# Designing a minibinder for a fungal MYND domain protein

The target is a putative MYND domain protein from fungi.

Target sequence: MSDSNPDETHKCQSCKKAESKSVPLRNCFRCKSAIYCSRDCQKANWKTHKKACASNAQANTGSNNQSASDTNATQSTKALEVDDFLKPFYRLHAKTWLHDHTEEETYKLLIDTYRLRLDDVYTFSGDIHEDSIYGGANDDGRAGFRRFLKSVERKPHLLPTWWTPAKAEECIRYGTNSANWSYLGYAVEKHDVVEHYANNLMRIQLRIFGDQVLGTRPSGQKRASMMRIANGR

Starting minibinder: MRRRDEKVLKRLEKYVKLFAKFDDADDPKEFKEELEDNIEELREIMRFNDIDEEIRVQIEVVLEILEEFLIDVEMDEERRRR

Here is the predicted structure of the unmutated complex.
Amino acid sequence: MSDSNPDETHKCQSCKKAESKSVPLRNCFRCKSAIYCSRDCQKANWKTHKKACASNAQANTGSNNQSASDTNATQSTKALEVDDFLKPFYRLHAKTWLHDHTEEETYKLLIDTYRLRLDDVYTFSGDIHEDSIYGGANDDGRAGFRRFLKSVERKPHLLPTWWTPAKAEECIRYGTNSANWSYLGYAVEKHDVVEHYANNLMRIQLRIFGDQVLGTRPSGQKRASMMRIANGR
Amino acid sequence: MRRRDEKVLKRLEKYVKLFAKFDDADDPKEFKEELEDNIEELREIMRFNDIDEEIRVQIEVVLEILEEFLIDVEMDEERRRR
């Protein structure tokens, strides 16, 4: 009675294509329950998977980490869902988005901001930086990420007060460890981010932070939306 | 609370509903006109000089989110051309 596993054959959950040398499959890093043959199939199935992904990831996290002691939140979940939904965006507006995370979480957010930006820039214009994996860099894109971190450091107040040159090197080491999901050597696009973080708006958070760091959108256009908001008052 | 501020709060609730709808969309292009209409509507509200500061910040946050959703539409258009 204990050998009944879900018989998930090695097939893409979207198009049902079987795994082969020419069609490798990849699973959702967060929950390990969904398998896809391509980013397009991953995108196509995300709506169906997103609730299951969050549920599976929550169960895994709960068994590996701490028991949450936030029973107060469950009592007012419905009334506060909208405010909790927007809370990270208020922190982005206040430039404190990185200040409420552990060191490891901060490293992930910085690395994933950078990785998503590389994909966005390539998609918009085909532009590549020679010091990135898109340009064929053989250092896992370490040099390009180091350049990005310098840009973050130049913006006032974005980094938490514990950030030091030693922590920047720890962040780079974290991003060059291929055991971590936030590995600089693997490209990522918006649906990968949504699946991993179990949060559909995580890609929006990462993009806003990237815009704050770089001063431009992936197209190279200045942050006209922020300029228009200020001028439209 | 002024009537205009009440209207603004109702519009912010409408944007949460828009986010949920966009979150479920198969094709961000279906949202483009609706998204652009909502961005323009929020910009009209921002033209009032006496909007409560907390409400102004909420609108600015929502506008930035909507502008980034417009990036999703633009990315999908670029992918199709490749």

All structures and outcomes here are computed predictions, with no binding measured.

## The third helix and its surroundings

Trial 1 makes D24N+E68T+M75I, and predicted affinity increases over the reference, meaning the best design so far. The binder's Glu68 lies against target Ile204 and Ile208, close to the like charge of Asp211. Threonine keeps both isoleucine contacts, adds target Arg207 and removes that repulsion. Binder Ile75 meets the same residues as the methionine, and position 24 has no steady contact. Charge relief is a plausible cause, but no substitution is tested alone. All three are carried forward.

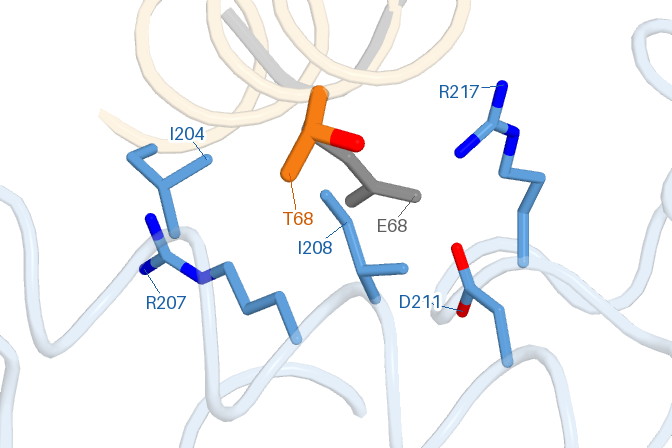
E68T (old side chain gray, new orange) with target Ile204, Arg207, Ile208 and Asp211 in blue. Dashes in these pictures mark polar contacts in a single prediction; the discussion ignores those that don't recur across predictions.

In trial 2, the binder with R43K is predicted to be comparable to the reference. Arginine on the second helix sits near the like charge of target Arg228, whereas lysine has no steady partner. The pose shifts, and removing this apparent repulsion brings no gain.

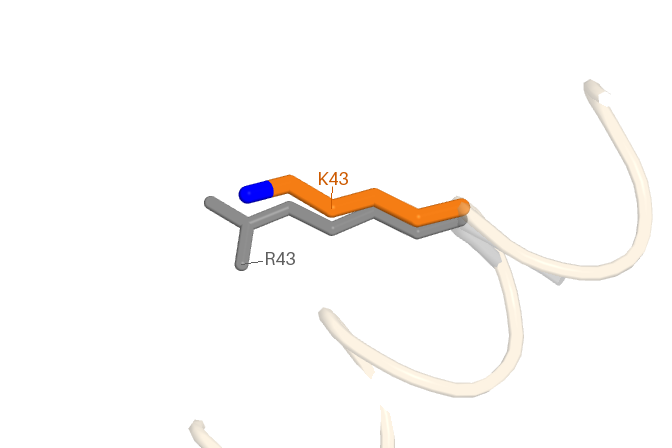
R43K, with the old binder laid onto the new pose.

Modelled binding after F19Y+I65V+E67S, trial 3, moves neither up nor down. Binder position 19 loses target Phe85, while Val65 still reaches target Phe89. Binder Ser67 trades a salt bridge with target Arg217 for a backbone hydrogen bond, loses the bond to Ser225 and touches Met226. Losses and gains may cancel in the shifted pose.

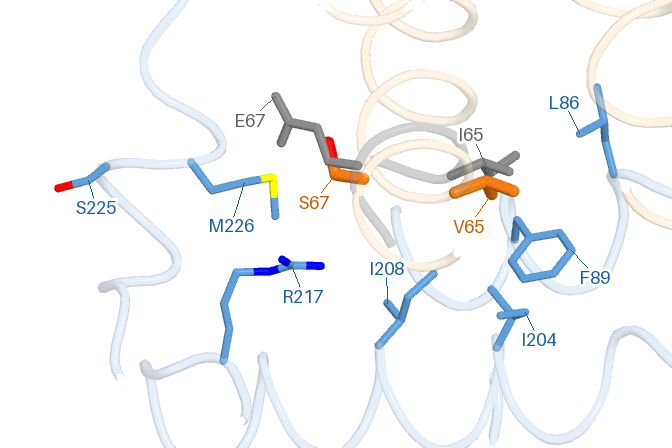
E67S and I65V with target Phe89, Arg217, Ser225 and Met226.

Predicted affinity following D76M, trial 4, is maintained. The binder gives up its salt bridge to target Lys190, and methionine finds no lasting partner. As the pose shifts, binder Asp23 pairs with target Arg203, which may compensate.

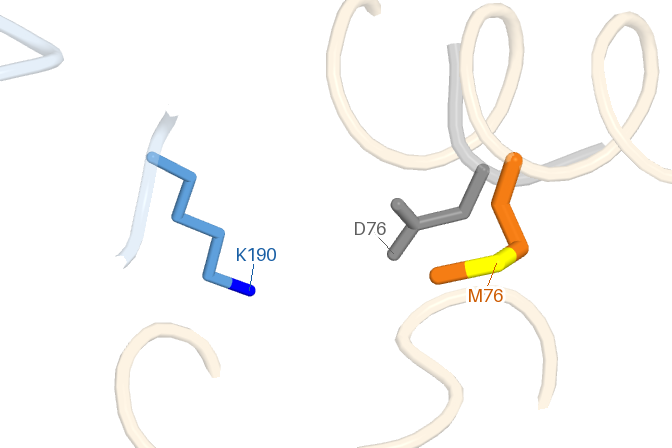
D76M with target Lys190.

## Around the target's Phe89, Ile204 and Ile208

Trial 5, E64K+I65S+I71L, gives a binder expected to match the reference. Reversing the charge at binder position 64 swaps a salt bridge with target Arg223 for one with Asp211, although the lysine remains near the arginine. Binder Ser65 and Leu71 keep their predecessors' partners. With target charges of both signs nearby, position 64 may be able to pair either way.

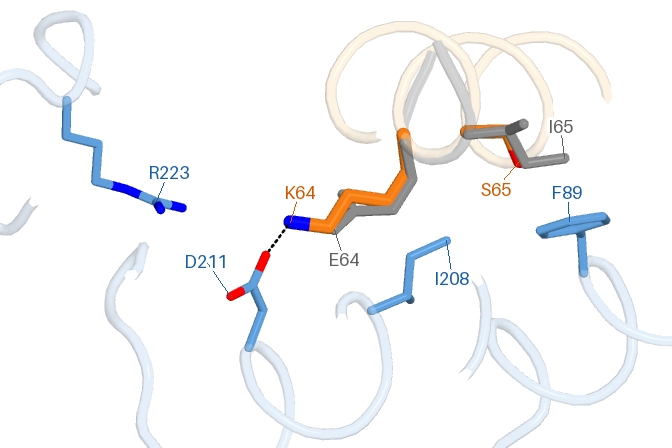
E64K and I65S with target Phe89, Ile208, Asp211 and Arg223, the old binder laid onto the new pose.

After I65L in trial 6, computed binding stays level. The pose shifts, but leucine rests against target Phe89 as isoleucine does, consistent with their similar size and nonpolar character.

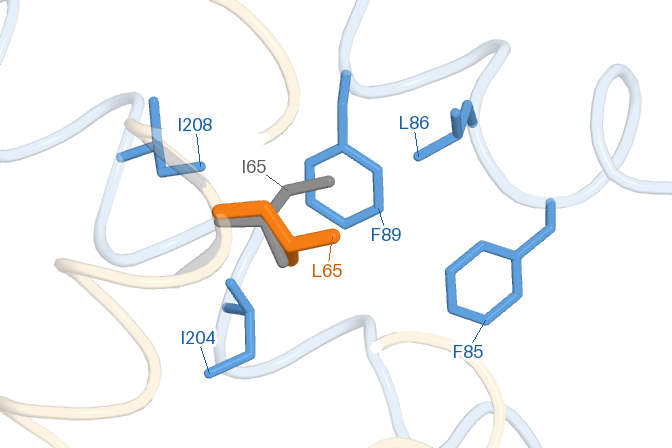
I65L with target Phe85, Leu86, Phe89, Ile204 and Ile208.

Trial 7 makes F69M, and predicted affinity increases. The binder's Phe69 touches target Leu201 and Ile204, while methionine keeps only Ile204. The pose shifts, however, and binder Phe22 settles against target Leu201, Arg203 and Ile204. The slimmer, flexible side chain probably makes room for that loop residue, so a substitution can help even while losing a contact of its own. This design becomes the reference.

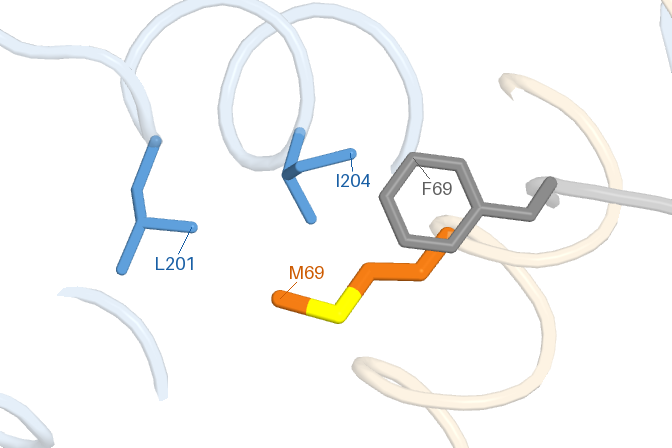
F69M with target Leu201 and Ile204.

In trial 8, the binder with E64M is predicted to be weaker than the reference. Methionine keeps target Ile208 and adds Phe89, Leu92 and His93, but forfeits the salt bridge to Arg223. In the shifted pose, binder Phe19 leaves target Phe85, and binder Phe22 loses target Leu201 and its backbone hydrogen bond to target Asn200. In this background the added packing apparently fails to cover the losses, and Glu64 stays.

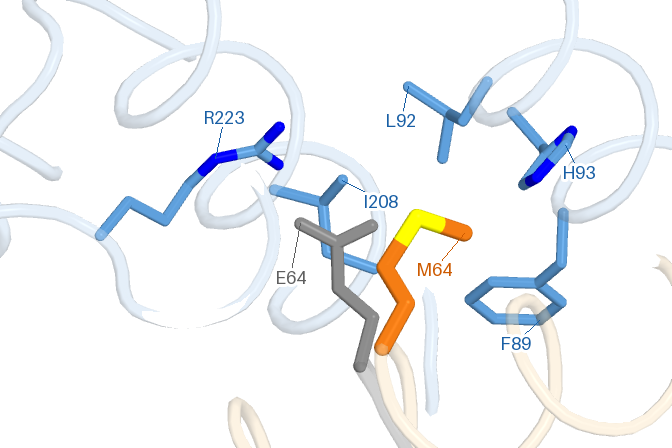
E64M with target Phe89, Leu92, His93, Ile208 and Arg223.

Modelled binding after V16R+E30K+E64M, trial 9, neither rises nor falls. Binder Arg16 keeps target Val82 but loses Leu80, and position 30 has no steady contact. Binder Met64 again exchanges its salt bridge for packing, this time without the losses at Phe19 and Phe22. The companion substitutions may offset its cost, though their own contacts do not show how.

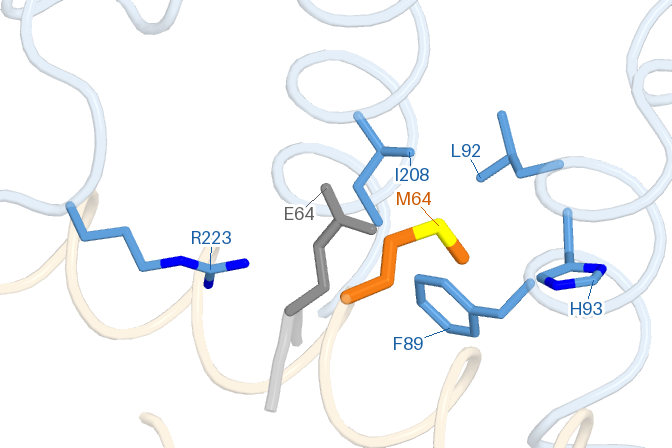
E64M beside target Phe89, His93, Ile208 and Arg223.

## The far half of the third helix

Predicted affinity following R79K, trial 10, is maintained. Lysine keeps the salt bridge to target Asp119 and adds one to Glu189, while still touching Thr123 without the former hydrogen bond. Either positive side chain seems to suit this acidic patch.

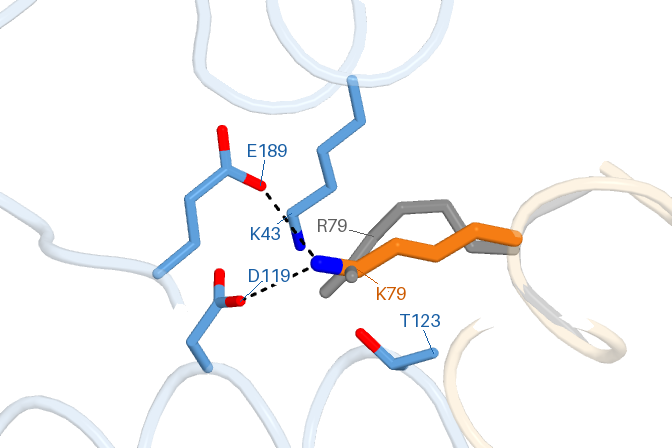
R79K with target Asp119, Thr123 and Glu189, the old binder laid onto the new pose.

The binder with E67D, trial 11, is computed to be on a par with the reference. Aspartate is shorter than glutamate yet still pairs with target Arg217, whose long, flexible side chain can presumably absorb the difference.

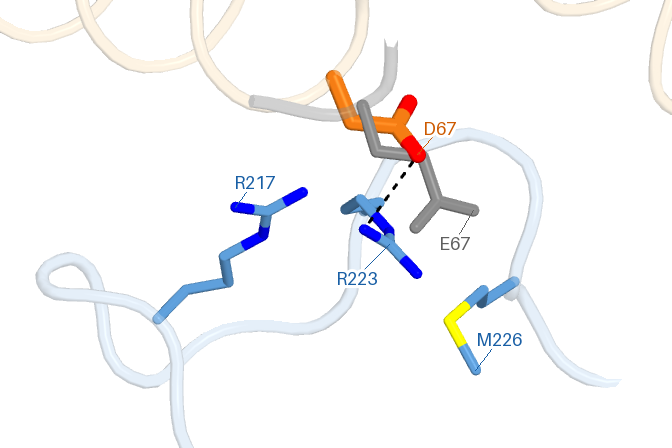
E67D with target Arg217, Arg223 and Met226.

With E78I in trial 12, expected binding holds steady. Glutamate already leans on target Phe124, and isoleucine extends the contact to Thr123. Binder Ile75 loses that same threonine, so the packing may simply be redistributed.

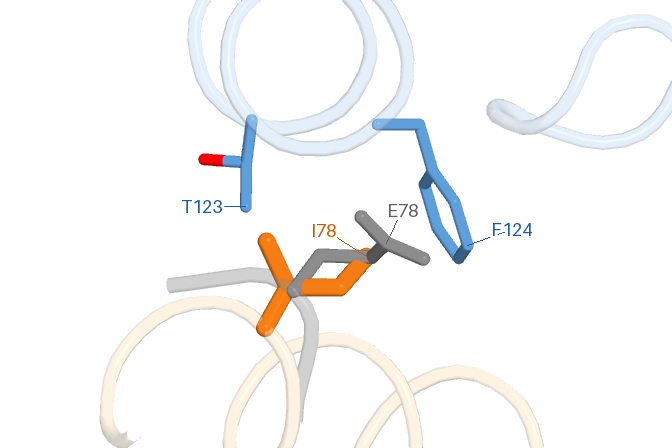
E78I with target Thr123 and Phe124, the old binder laid onto the new pose.

## The binder's first loop and the third helix

Trial 13 makes D23F+Q58A+E64M, and predicted affinity is unchanged. Binder Phe23 gives up a salt bridge to target Arg203 and spreads across Asn200, Leu201, Arg203 and Ile204, partly taking over from binder Phe22. Binder Ala58 only grazes target Tyr90, where glutamine made contact, and Met64 again lacks its salt bridge. The new ring may balance these losses, but its effect is not isolated.

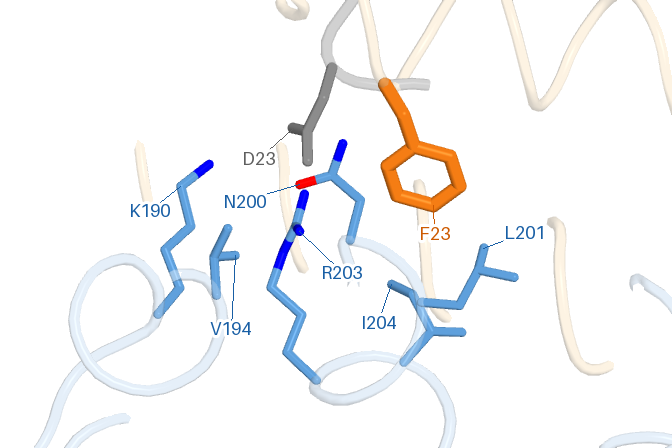
D23F with target Asn200, Leu201, Arg203 and Ile204.

Trial 14 repeats I65L, now alongside Met69, and the binder is predicted to be comparable to the reference. Contact with target Phe89 survives another shift in pose, suggesting that side-chain branching matters little here.

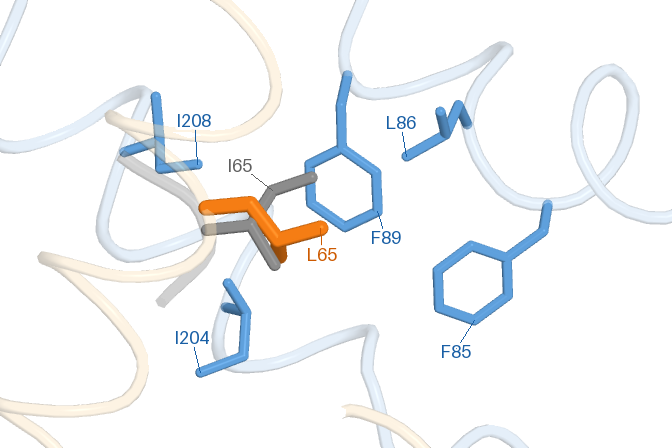
I65L beside target Phe85, Leu86, Phe89, Ile204 and Ile208.

Computed binding after E60D, trial 15, moves in neither direction. The pose shifts, and the binder replaces a hydrogen bond to target His93 with a salt bridge to Arg228, apparently an even exchange.

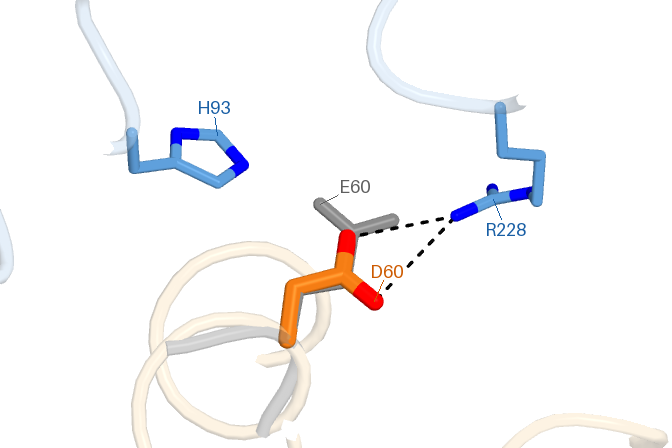
E60D with target His93 and Arg228, the old binder laid onto the new pose.

Modelled affinity following D23F+E53P+E64M, trial 16, is maintained. Binder Phe23 again gains contacts as Phe22 loses them, and position 53 has no steady partner before or after. Binder Met64 touches target Phe89 and Ile208 but cannot pair with Arg223. The resemblance to trial 13 supports compensation by Phe23 without proving it.

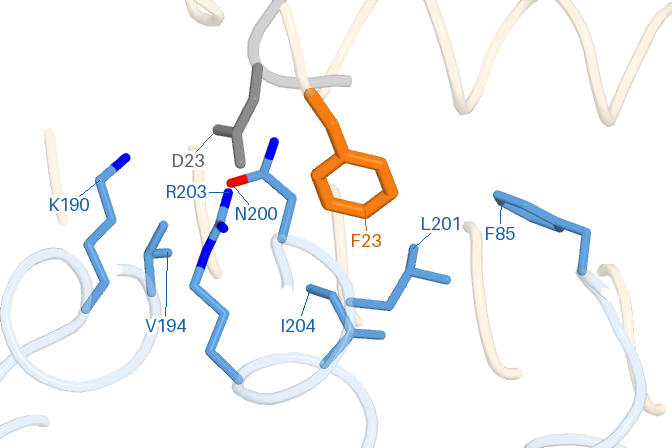
D23F beside target Asn200, Leu201, Arg203 and Ile204.

In trial 17, the binder with D23E+D72P+R81I is predicted to be weaker than the reference. Binder Asp72 forms salt bridges with target Arg203 and Arg207, whereas proline merely touches Arg207 and tends to disrupt helices. Binder Glu23 keeps its bridge to target Arg203, but neighbouring Phe22 loses contacts as the pose shifts. Position 81 has no steady contact either way. Proline is the likeliest cause, although the loop change may contribute.

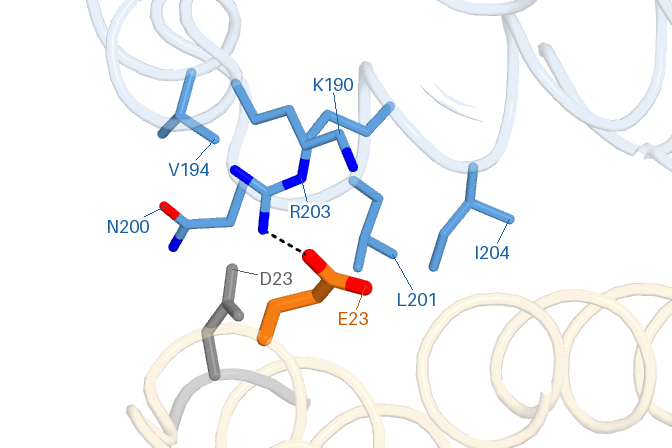
D23E with target Asn200, Leu201, Arg203 and Ile204.

## The whole interface

The best design comes from trial 7 and carries D24N+E68T+F69M+M75I. It is predicted to bind far better than the start, with a confidently modelled interface.

Final sequence: MRRRDEKVLKRLEKYVKLFAKFDNADDPKEFKEELEDNIEELREIMRFNDIDEEIRVQIEVVLEILETMLIDVEIDEERRRR

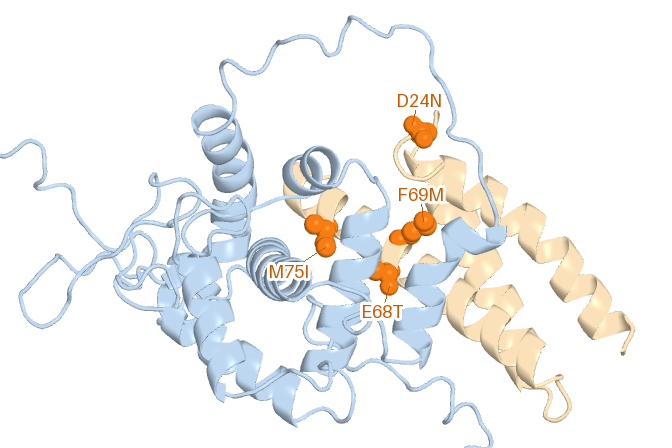
The final complex, with the target pale blue, the binder pale orange and side chains that differ from the start as orange spheres.

The predictions favor a third helix with an uncharged central face. Binder Val57, Val61 and Ile65 cover the target's patch of Phe89, Tyr90 and His93, with leucine equally acceptable at 65. Near target Ile204, the preferred design has a small neutral residue at 68 and a flexible nonpolar one at 69, with the binder's aromatic Phe22 alongside. Farther on, binder Ile75 meets target Thr123 and Phe124.

Around this face, the favored binder matches the target's charges: acids at 64, 67 and 72 meet target Arg223, Arg217 and the Arg203 and Arg207 pair, and a positive residue at 79 meets target Asp119. Binder positions 43, 60, 76 and 78 tolerate the substitutions tried without benefit. The predictions argue against methionine at 64 on its own and, less certainly because other substitutions came with them, against keeping an acid at 68 or placing proline at 72.